The target is a universal stress protein from Halorientalis.

Target sequence: MVFLVPYDGSELSKAALERATDFASDEEIIALTVIPSGRHYAEMKGWTDETVAADDVQSRLEAEVADIAPQATFEVVRTESRPPSAKIAKIIRRKAIAHDASVVFLGSAHAGRRTSPVSSIGPGVVSDESYDVYLARTRN

Starting nanobody, numbered sequentially along the chain: QVQLQESGGGLVQAGGSLRLSCAASGSTLSGYFVGWYRQAPGKQREFVAISLRRPTFYAGSVKGRFTISRDNAKNTVYLQMNSLEPEDTAVYYCNVAQVAAEYWGQGTQVTVSA

Backbone model:
């Protein structure tokens, strides 16, 4: 079975990835990263004041995923510079179906306010009947 | 508000079995994810088993030995624990969750002697 974990480097998505590793015994973990084009995403994350290519963003996110979940498969989808949250939710739903995912792990809004594109897409992803959605909380 | 009450813990010899129960009141368990966690002395609480809408998952250390189930008519969650080992000694907690809400029981002690 497959666990799909949308990952964008936010604390919420890190918590989701951690929960997927806790639940996995024989399951494959796929960390799915949607990377907007251009430098807006990197600037929002505070990673550089220099020109940042999508490959630099991908490498940073891939390293973060490997640190949290060494067994996870890292998967990237590239989009336009300012994708609407509905498009991101659609990409995640399509990937969940394509991988025959049993569970999609999302970070909980338990920390209050939305701070990343992944956390804003929860309602769109939760409404699909093809898989379960687990909302991971920051427990620490 | 959901209140959870665990029972069925106790002392058992290695290789033995126990069945834990978690009775819910204040709301039905229908529509909730239900799970079991445990905490041994001096350790952090760890995942044991969870029942989502369709699938169930188990910690690797208990897979094949433990079975989570529920009885909606009794509003109760069970954990059948077989082939118990001393390393299974812990306080076992029932957990129920949905999108925004999470509830915990007070725990039941399981002690497995050599």
């Amino acid at each position: 079975m497959v666990f799909l974990v949308p990952y964008d480097g936010s604390e919420l998505s890190k918590a989701a990835l951690e929960r997927a590793t806790d639940f996995a015994s024989d399951e494959e973990i796929i960390a799915l990263t949607v990377i907007p084009s251009g430098r807006h995403y990197a600037e929002m994350k505070g990673w550089t004041d220099e020109t940042v290519a999508a490959d630099d963003v991908q490498s940073r996110l891939e390293a973060e995923v490997a640190d949290i979940a060494p067994q996870a498969t890292f998967e990237v989808v590239r989009t336009e510079s300012r994708p609407p949250s509905a498009k991101i939710a659609k990409i995640i739903r399509r990937k969940a179906i394509a991988h025959d995912a049993s569970v999609v792990f999302l970070g909980s809004a338990h920390a209050g306010r939305r701070t990343s594109p992944v956390s804003s897409i929860g309602p769109g992803v939760v409404s699909d009947e093809s898989y379960d959605v687990y909302l991971a909380r920051t427990r620490n | 508000q959901v209140q959870l009450q665990e029972s069925g813990g106790g002392l058992v010899q290695a290789g033995g079995s126990l069945r834990l129960s978690c009775a819910a009141s204040g709301s039905t368990l229908s529509g909730y994810f239900v799970g079991w966690y445990r905490q041994a002395p001096g350790k952090q609480r760890e995942f044991v088993a969870i029942s989502l809408r369709r699938p169930t998952f188990y910690a690797g250390s208990v897979k094949g030995r433990f079975t989570i189930s529920r009885d909606n008519a009794k509003n109760t969650v069970y954990l059948q624990m077989n082939s118990l080992e001393p390393e299974d000694t812990a306080v076992y907690y029932c957990n129920v969750a949905q999108v925004a809400a999470e509830y915990w029981g007070q725990g039941t002690q399981v002690t497995v002697s050599a």

All structures and binding effects here, however plausible, are computed rather than measured.

## Trial 1: A100E

Is the swap A100E a help, a hindrance or neither? Neither, by prediction, so the starting design remains the reference, the best design so far. In the binder's CDR3, alanine only grazes target R137, while glutamate hydrogen-bonds to it through its own backbone, with no evident benefit.

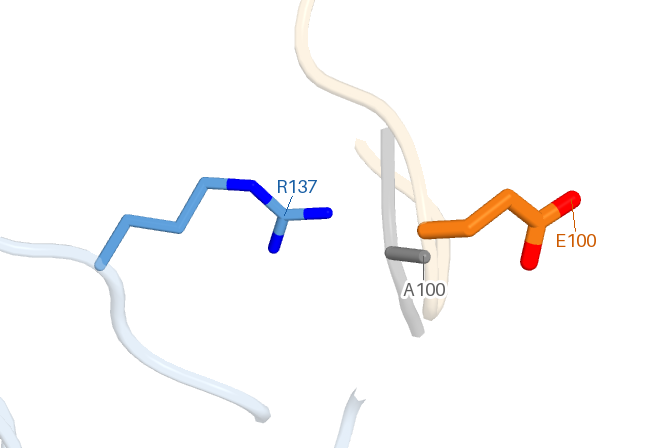
A100E beside target R137, with the old binder laid onto the new pose, the old side chain gray, the new one orange and the target residue blue. Here and below, any dashes link polar atoms that lie close in one sampled model; the discussion ignores those that don't recur across predictions.

## Trial 2: Y32A and Q98T

Would Y32A with Q98T make a stronger or weaker binder? Stronger, as modelled, and both swaps enter the reference. Binder position 32 in CDR1 has no lasting target contact before or after, while T98 in CDR3 gains a hydrogen bond from its backbone to target R137. That bond may contribute, but neither swap can be credited alone.

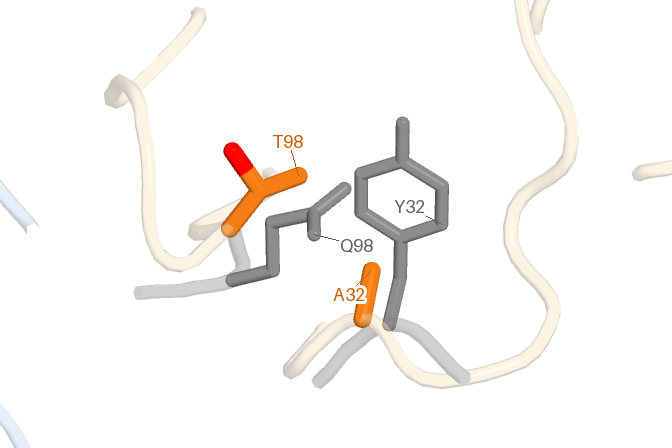
Q98T and Y32A, with no target residue near enough to draw.

## Trial 3: I50P and R53S

Are I50P and R53S together likely to hurt the interaction? Yes, predicted binding falls sharply, and both are dropped. In the reference's CDR2, I50 rests against target F23 and Y134, while R53 forms a salt bridge with target D132 and hydrogen-bonds to the backbone of target Y131. The variant cannot be placed reliably. Lost hydrophobic contact, lost charge or proline's backbone constraint could each be responsible.

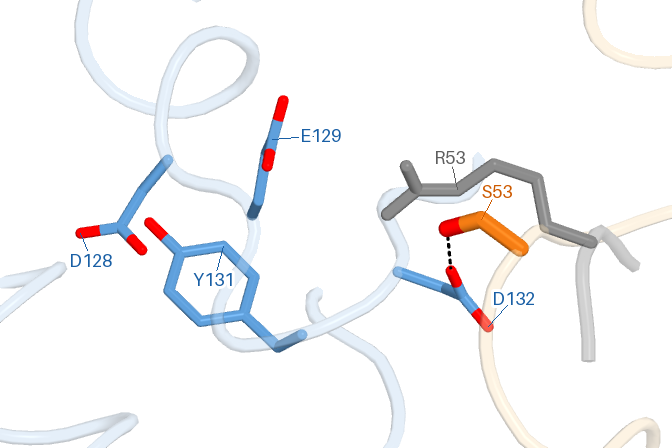
R53S with target D128, E129, Y131 and D132.

## Trial 4: L52W

True or false: L52W strengthens binding? False; predicted binding is far weaker, so leucine stays. This CDR2 side chain sits against target V103 and D132, and with tryptophan no dependable arrangement emerges. The large ring may simply not fit.

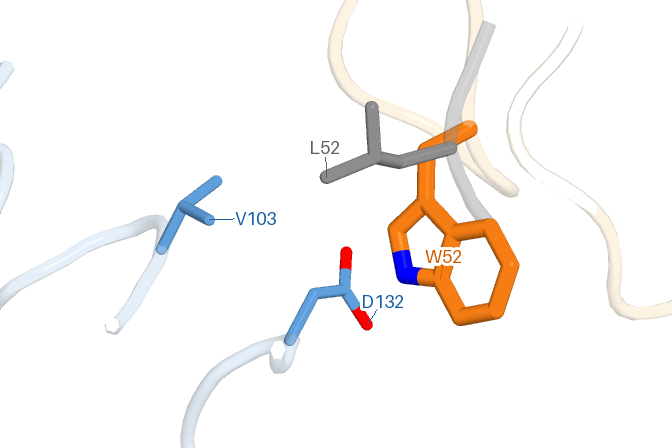
L52W with target V103 and D132.

## Trial 5: I50V and E102M

What is expected from I50V with E102M? Decline, and a large one, so neither is kept. The binder's shorter V50 still meets target F23 but loses Y134. In CDR3, M102 settles against target R137, which glutamate only brushed, and other CDR2 contacts rearrange. Losing the aromatic neighbour is a plausible cause, though the pairing leaves this unproven.

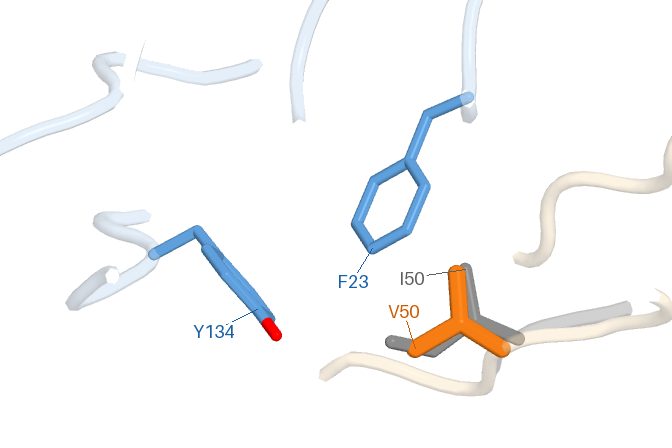
I50V with target F23 and Y134.

## Trial 6: P55N

Would P55N make this binder better or worse? Better, by prediction, and it joins the reference. The CDR2 proline hardly reaches target V103 and D132. Asparagine hydrogen-bonds to the backbone of target S102 and, through both side chain and backbone, to D132. Binder R54 also takes over from R53 in leaning on that aspartate. Proline has no backbone NH and restricts loop shape, so removing it may let the loop fit better.

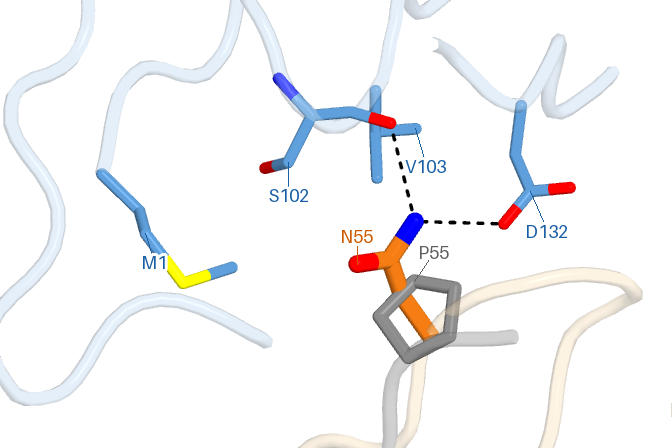
P55N with target M1, S102, V103 and D132.

## Trial 7: I50R and N55S

What is the verdict on I50R with N55S: help, hindrance or neither? A major predicted hindrance, and the reference stands. Binder S55 preserves asparagine's hydrogen bonds. Binder R50 stays against target F23 and bonds to its backbone, but loses Y134, and the nanobody shifts. Charge in an aromatic patch seems the likelier problem, although neither swap is isolated.

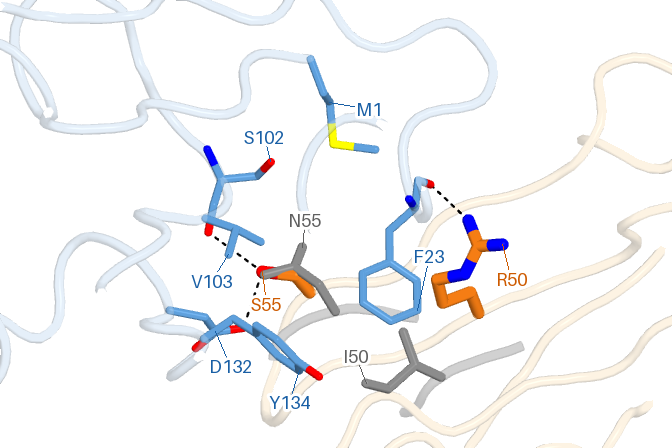
N55S and I50R with target M1, F23, S102, V103, D132 and Y134.

## Trial 8: Y58D

If Y58D were made, would the binder be stronger or weaker? Weaker, as computed, so tyrosine remains. Either residue at this CDR2 position only skims target F23 and S25, and binder V99 even gains contact with target L135. The contacts do not explain the decline.

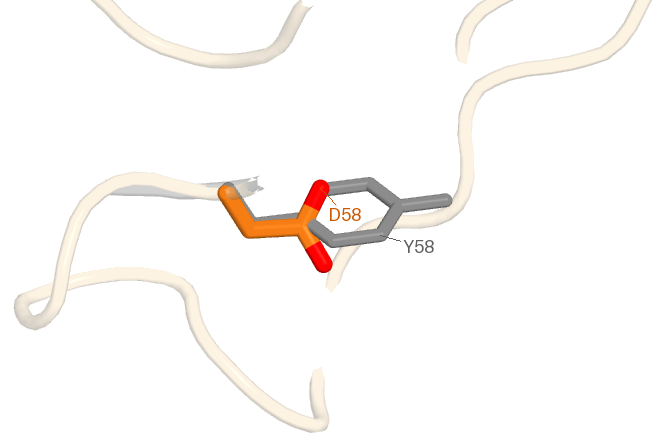
Y58D, with no target residue near enough to draw.

## Trial 9: R53K and F57R

Is the pair R53K and F57R likely to harm binding? Yes, severely in the prediction, and both are discarded. In the reference's CDR2, R53 bonds through its backbone to target D132, and F57 lies against target M1, F3, E27 and V103. The variant's placement is uncertain. Arginine probably suits that mostly hydrophobic patch poorly, but the lysine may cost something too.

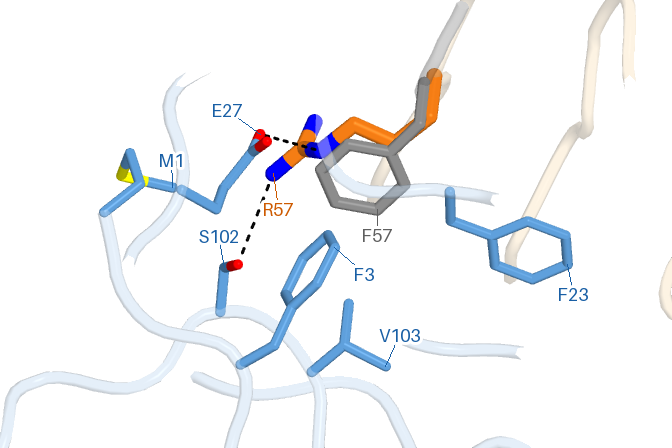
F57R with target M1, F3, F23, E27, S102 and V103.

## Trial 10: I50Y

Is it true that I50Y strengthens binding? No, modelled binding is much weaker, and isoleucine stays. Tyrosine still touches target F23 and Y134, but binder F57 trades target M1 and E27 for F23, and the binder's framework K63 loses its salt bridge to target D26. The extra bulk appears to disturb the surrounding fit.

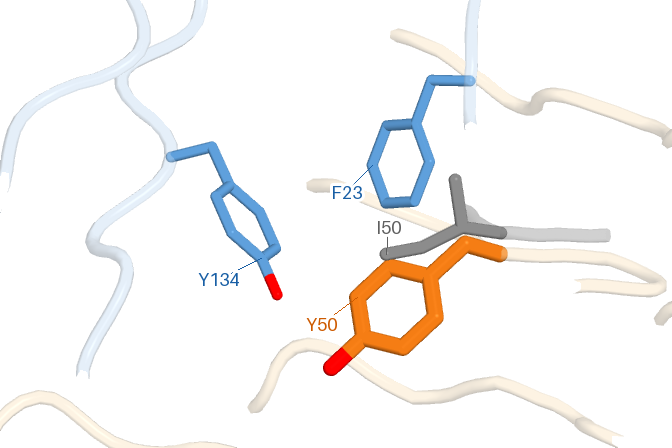
I50Y with target F23 and Y134.

## Trial 11: A100V

What effect is predicted for A100V? None, so it is not adopted. The binder's alanine lightly touches target H110 and R137, whereas valine rests against target R114. The added nonpolar contact seems to matter little.

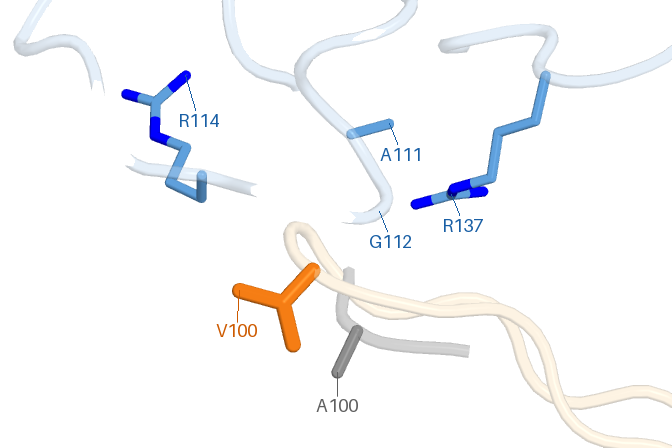
A100V with target A111, G112, R114 and R137.

## Trial 12: R54N and N55F

Would R54N with N55F leave the binder better or worse? Neither, as modelled, and the reference is unchanged. In CDR2, N54 gives up arginine's bond to the backbone of target E129 but adds a side-chain bond to D132. Binder F55 exchanges asparagine's side-chain bonds for contact with target M1 and S102. Both positions keep their backbone bonds to target D132, and the gains may offset the losses.

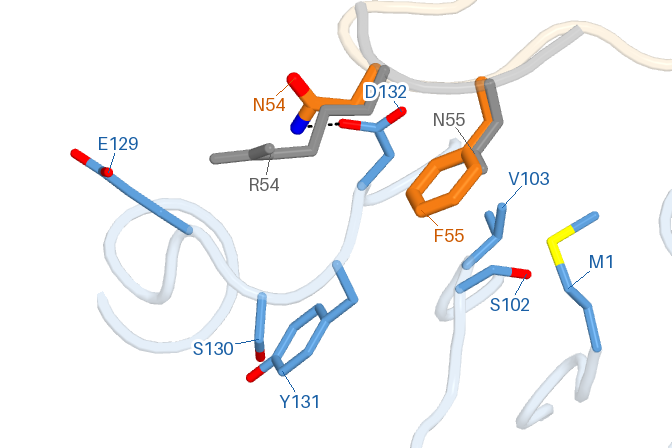
N55F and R54N with target M1, S102, V103 and E129 through D132.

## Trial 13: I50K

Does I50K help, hinder or do neither? It is expected to hinder greatly and is set aside. Isoleucine gives target F23 and Y134 a compact hydrophobic partner, while the lysine variant yields no trustworthy complex. Burying a charge against those rings is probably costly.

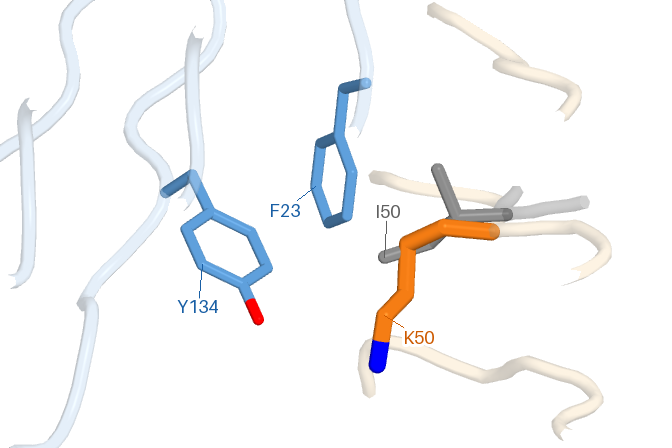
I50K with target F23 and Y134.

## Trial 14: N55G

Would N55G give a stronger or weaker binder? Neither; predicted binding is comparable, and asparagine stays. Glycine loses the hydrogen bonds to target S102 and D132, keeping only a faint touch on the latter. This suggests that the earlier gain came more from removing proline than from asparagine's bonds.

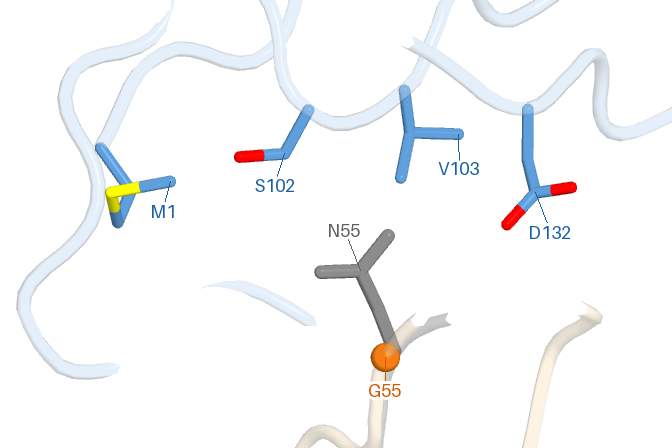
N55G with target M1, S102, V103 and D132.

## Trial 15: A100N

Is A100N likely to hurt the interaction? No, it is predicted to stay about the same, and the reference keeps alanine. The old side chain grazes target H110 and R137, the new one only R137. Acidic, nonpolar and polar replacements all make little difference, suggesting a peripheral position.

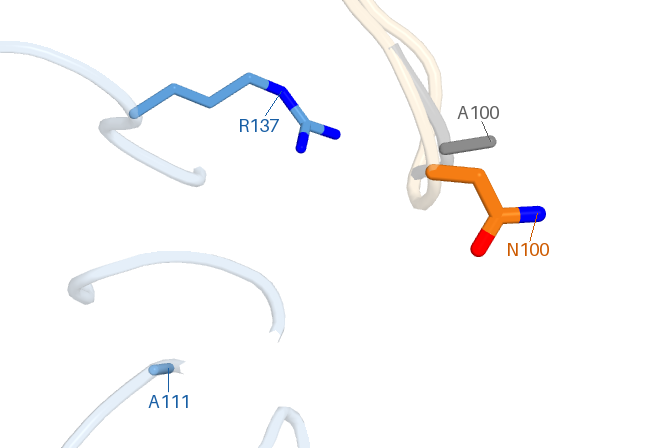
A100N with target A111 and R137.

## Trial 16: R53G

True or false: R53G improves binding? False; computed binding is far weaker, so arginine is retained. Its backbone bond to target D132 fades to a slight touch, and binder R54 no longer presses against that aspartate. Glycine may loosen the loop, and it removes a positive charge near an acidic stretch of the target.

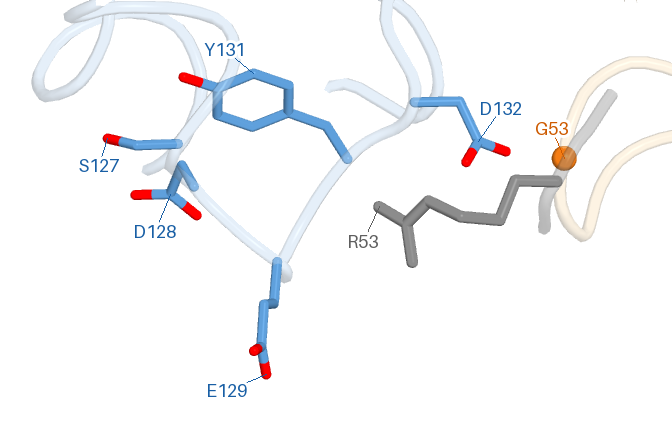
R53G with target S127, D128, E129, Y131 and D132.

## Trial 17: F33N

What verdict sums up the prediction for F33N? Improvement, and it becomes part of the reference. The CDR1 phenylalanine lies against target V133 and Y134. Asparagine instead hydrogen-bonds to the backbone of target V133 and L135 and nestles against L135. The nanobody shifts, with binder F47 reaching target R19 and binder R53 reaching target E129, while some other CDR2 contacts lapse. An amide can both donate and accept hydrogen bonds, which likely suits this strand's available backbone.

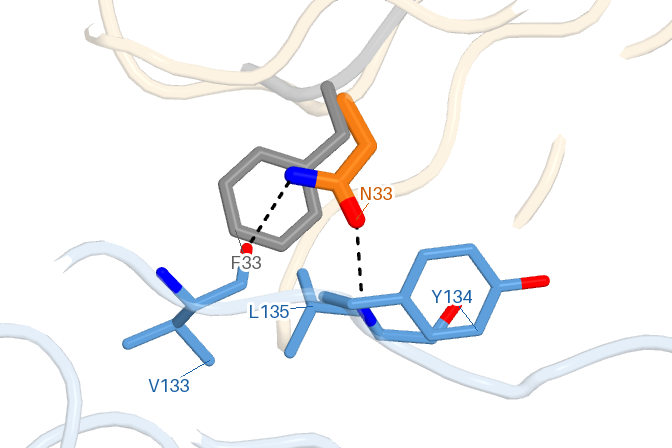
F33N with target V133, Y134 and L135, the old binder laid onto the new pose.

## The resulting design

Which design comes out best? The one carrying Y32A, F33N, P55N and Q98T. It is predicted to bind far better than the start, with a confidently modelled interface.

Final sequence: QVQLQESGGGLVQAGGSLRLSCAASGSTLSGANVGWYRQAPGKQREFVAISLRRNTFYAGSVKGRFTISRDNAKNTVYLQMNSLEPEDTAVYYCNVATVAAEYWGQGTQVTVSA

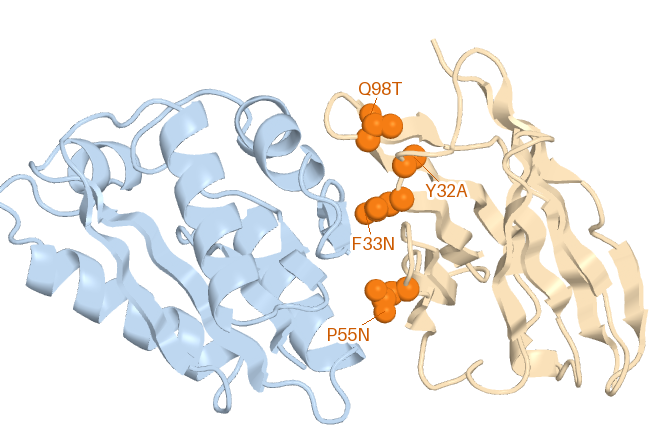
The whole final complex, with the target pale blue, the binder pale orange and side chains that differ from the start as orange spheres.

So what does this target want from a binder? The predictions favor a hydrophobic CDR2 core: I50 against target F23 and Y134, L52 against target V103 and the strand from D132 to Y134, and F57 against target F3, F23 and V103. Beside it, binder positions 53 to 55 hold target D132 through their backbone, preferably with arginine at 53 and without proline at 55.

They also favor a small amide at binder position 33, facing the backbone of target V133 and L135. In CDR3, T98 and V99 bond through their backbone to target R137, while position 100 tolerates varied chemistry.

The predictions argue against charge or extra bulk at binder position 50, tryptophan at 52, glycine at 53 and aspartate at 58. Valine or proline at 50, serine or lysine at 53 and arginine at 57 also look risky, though each appears only in paired swaps.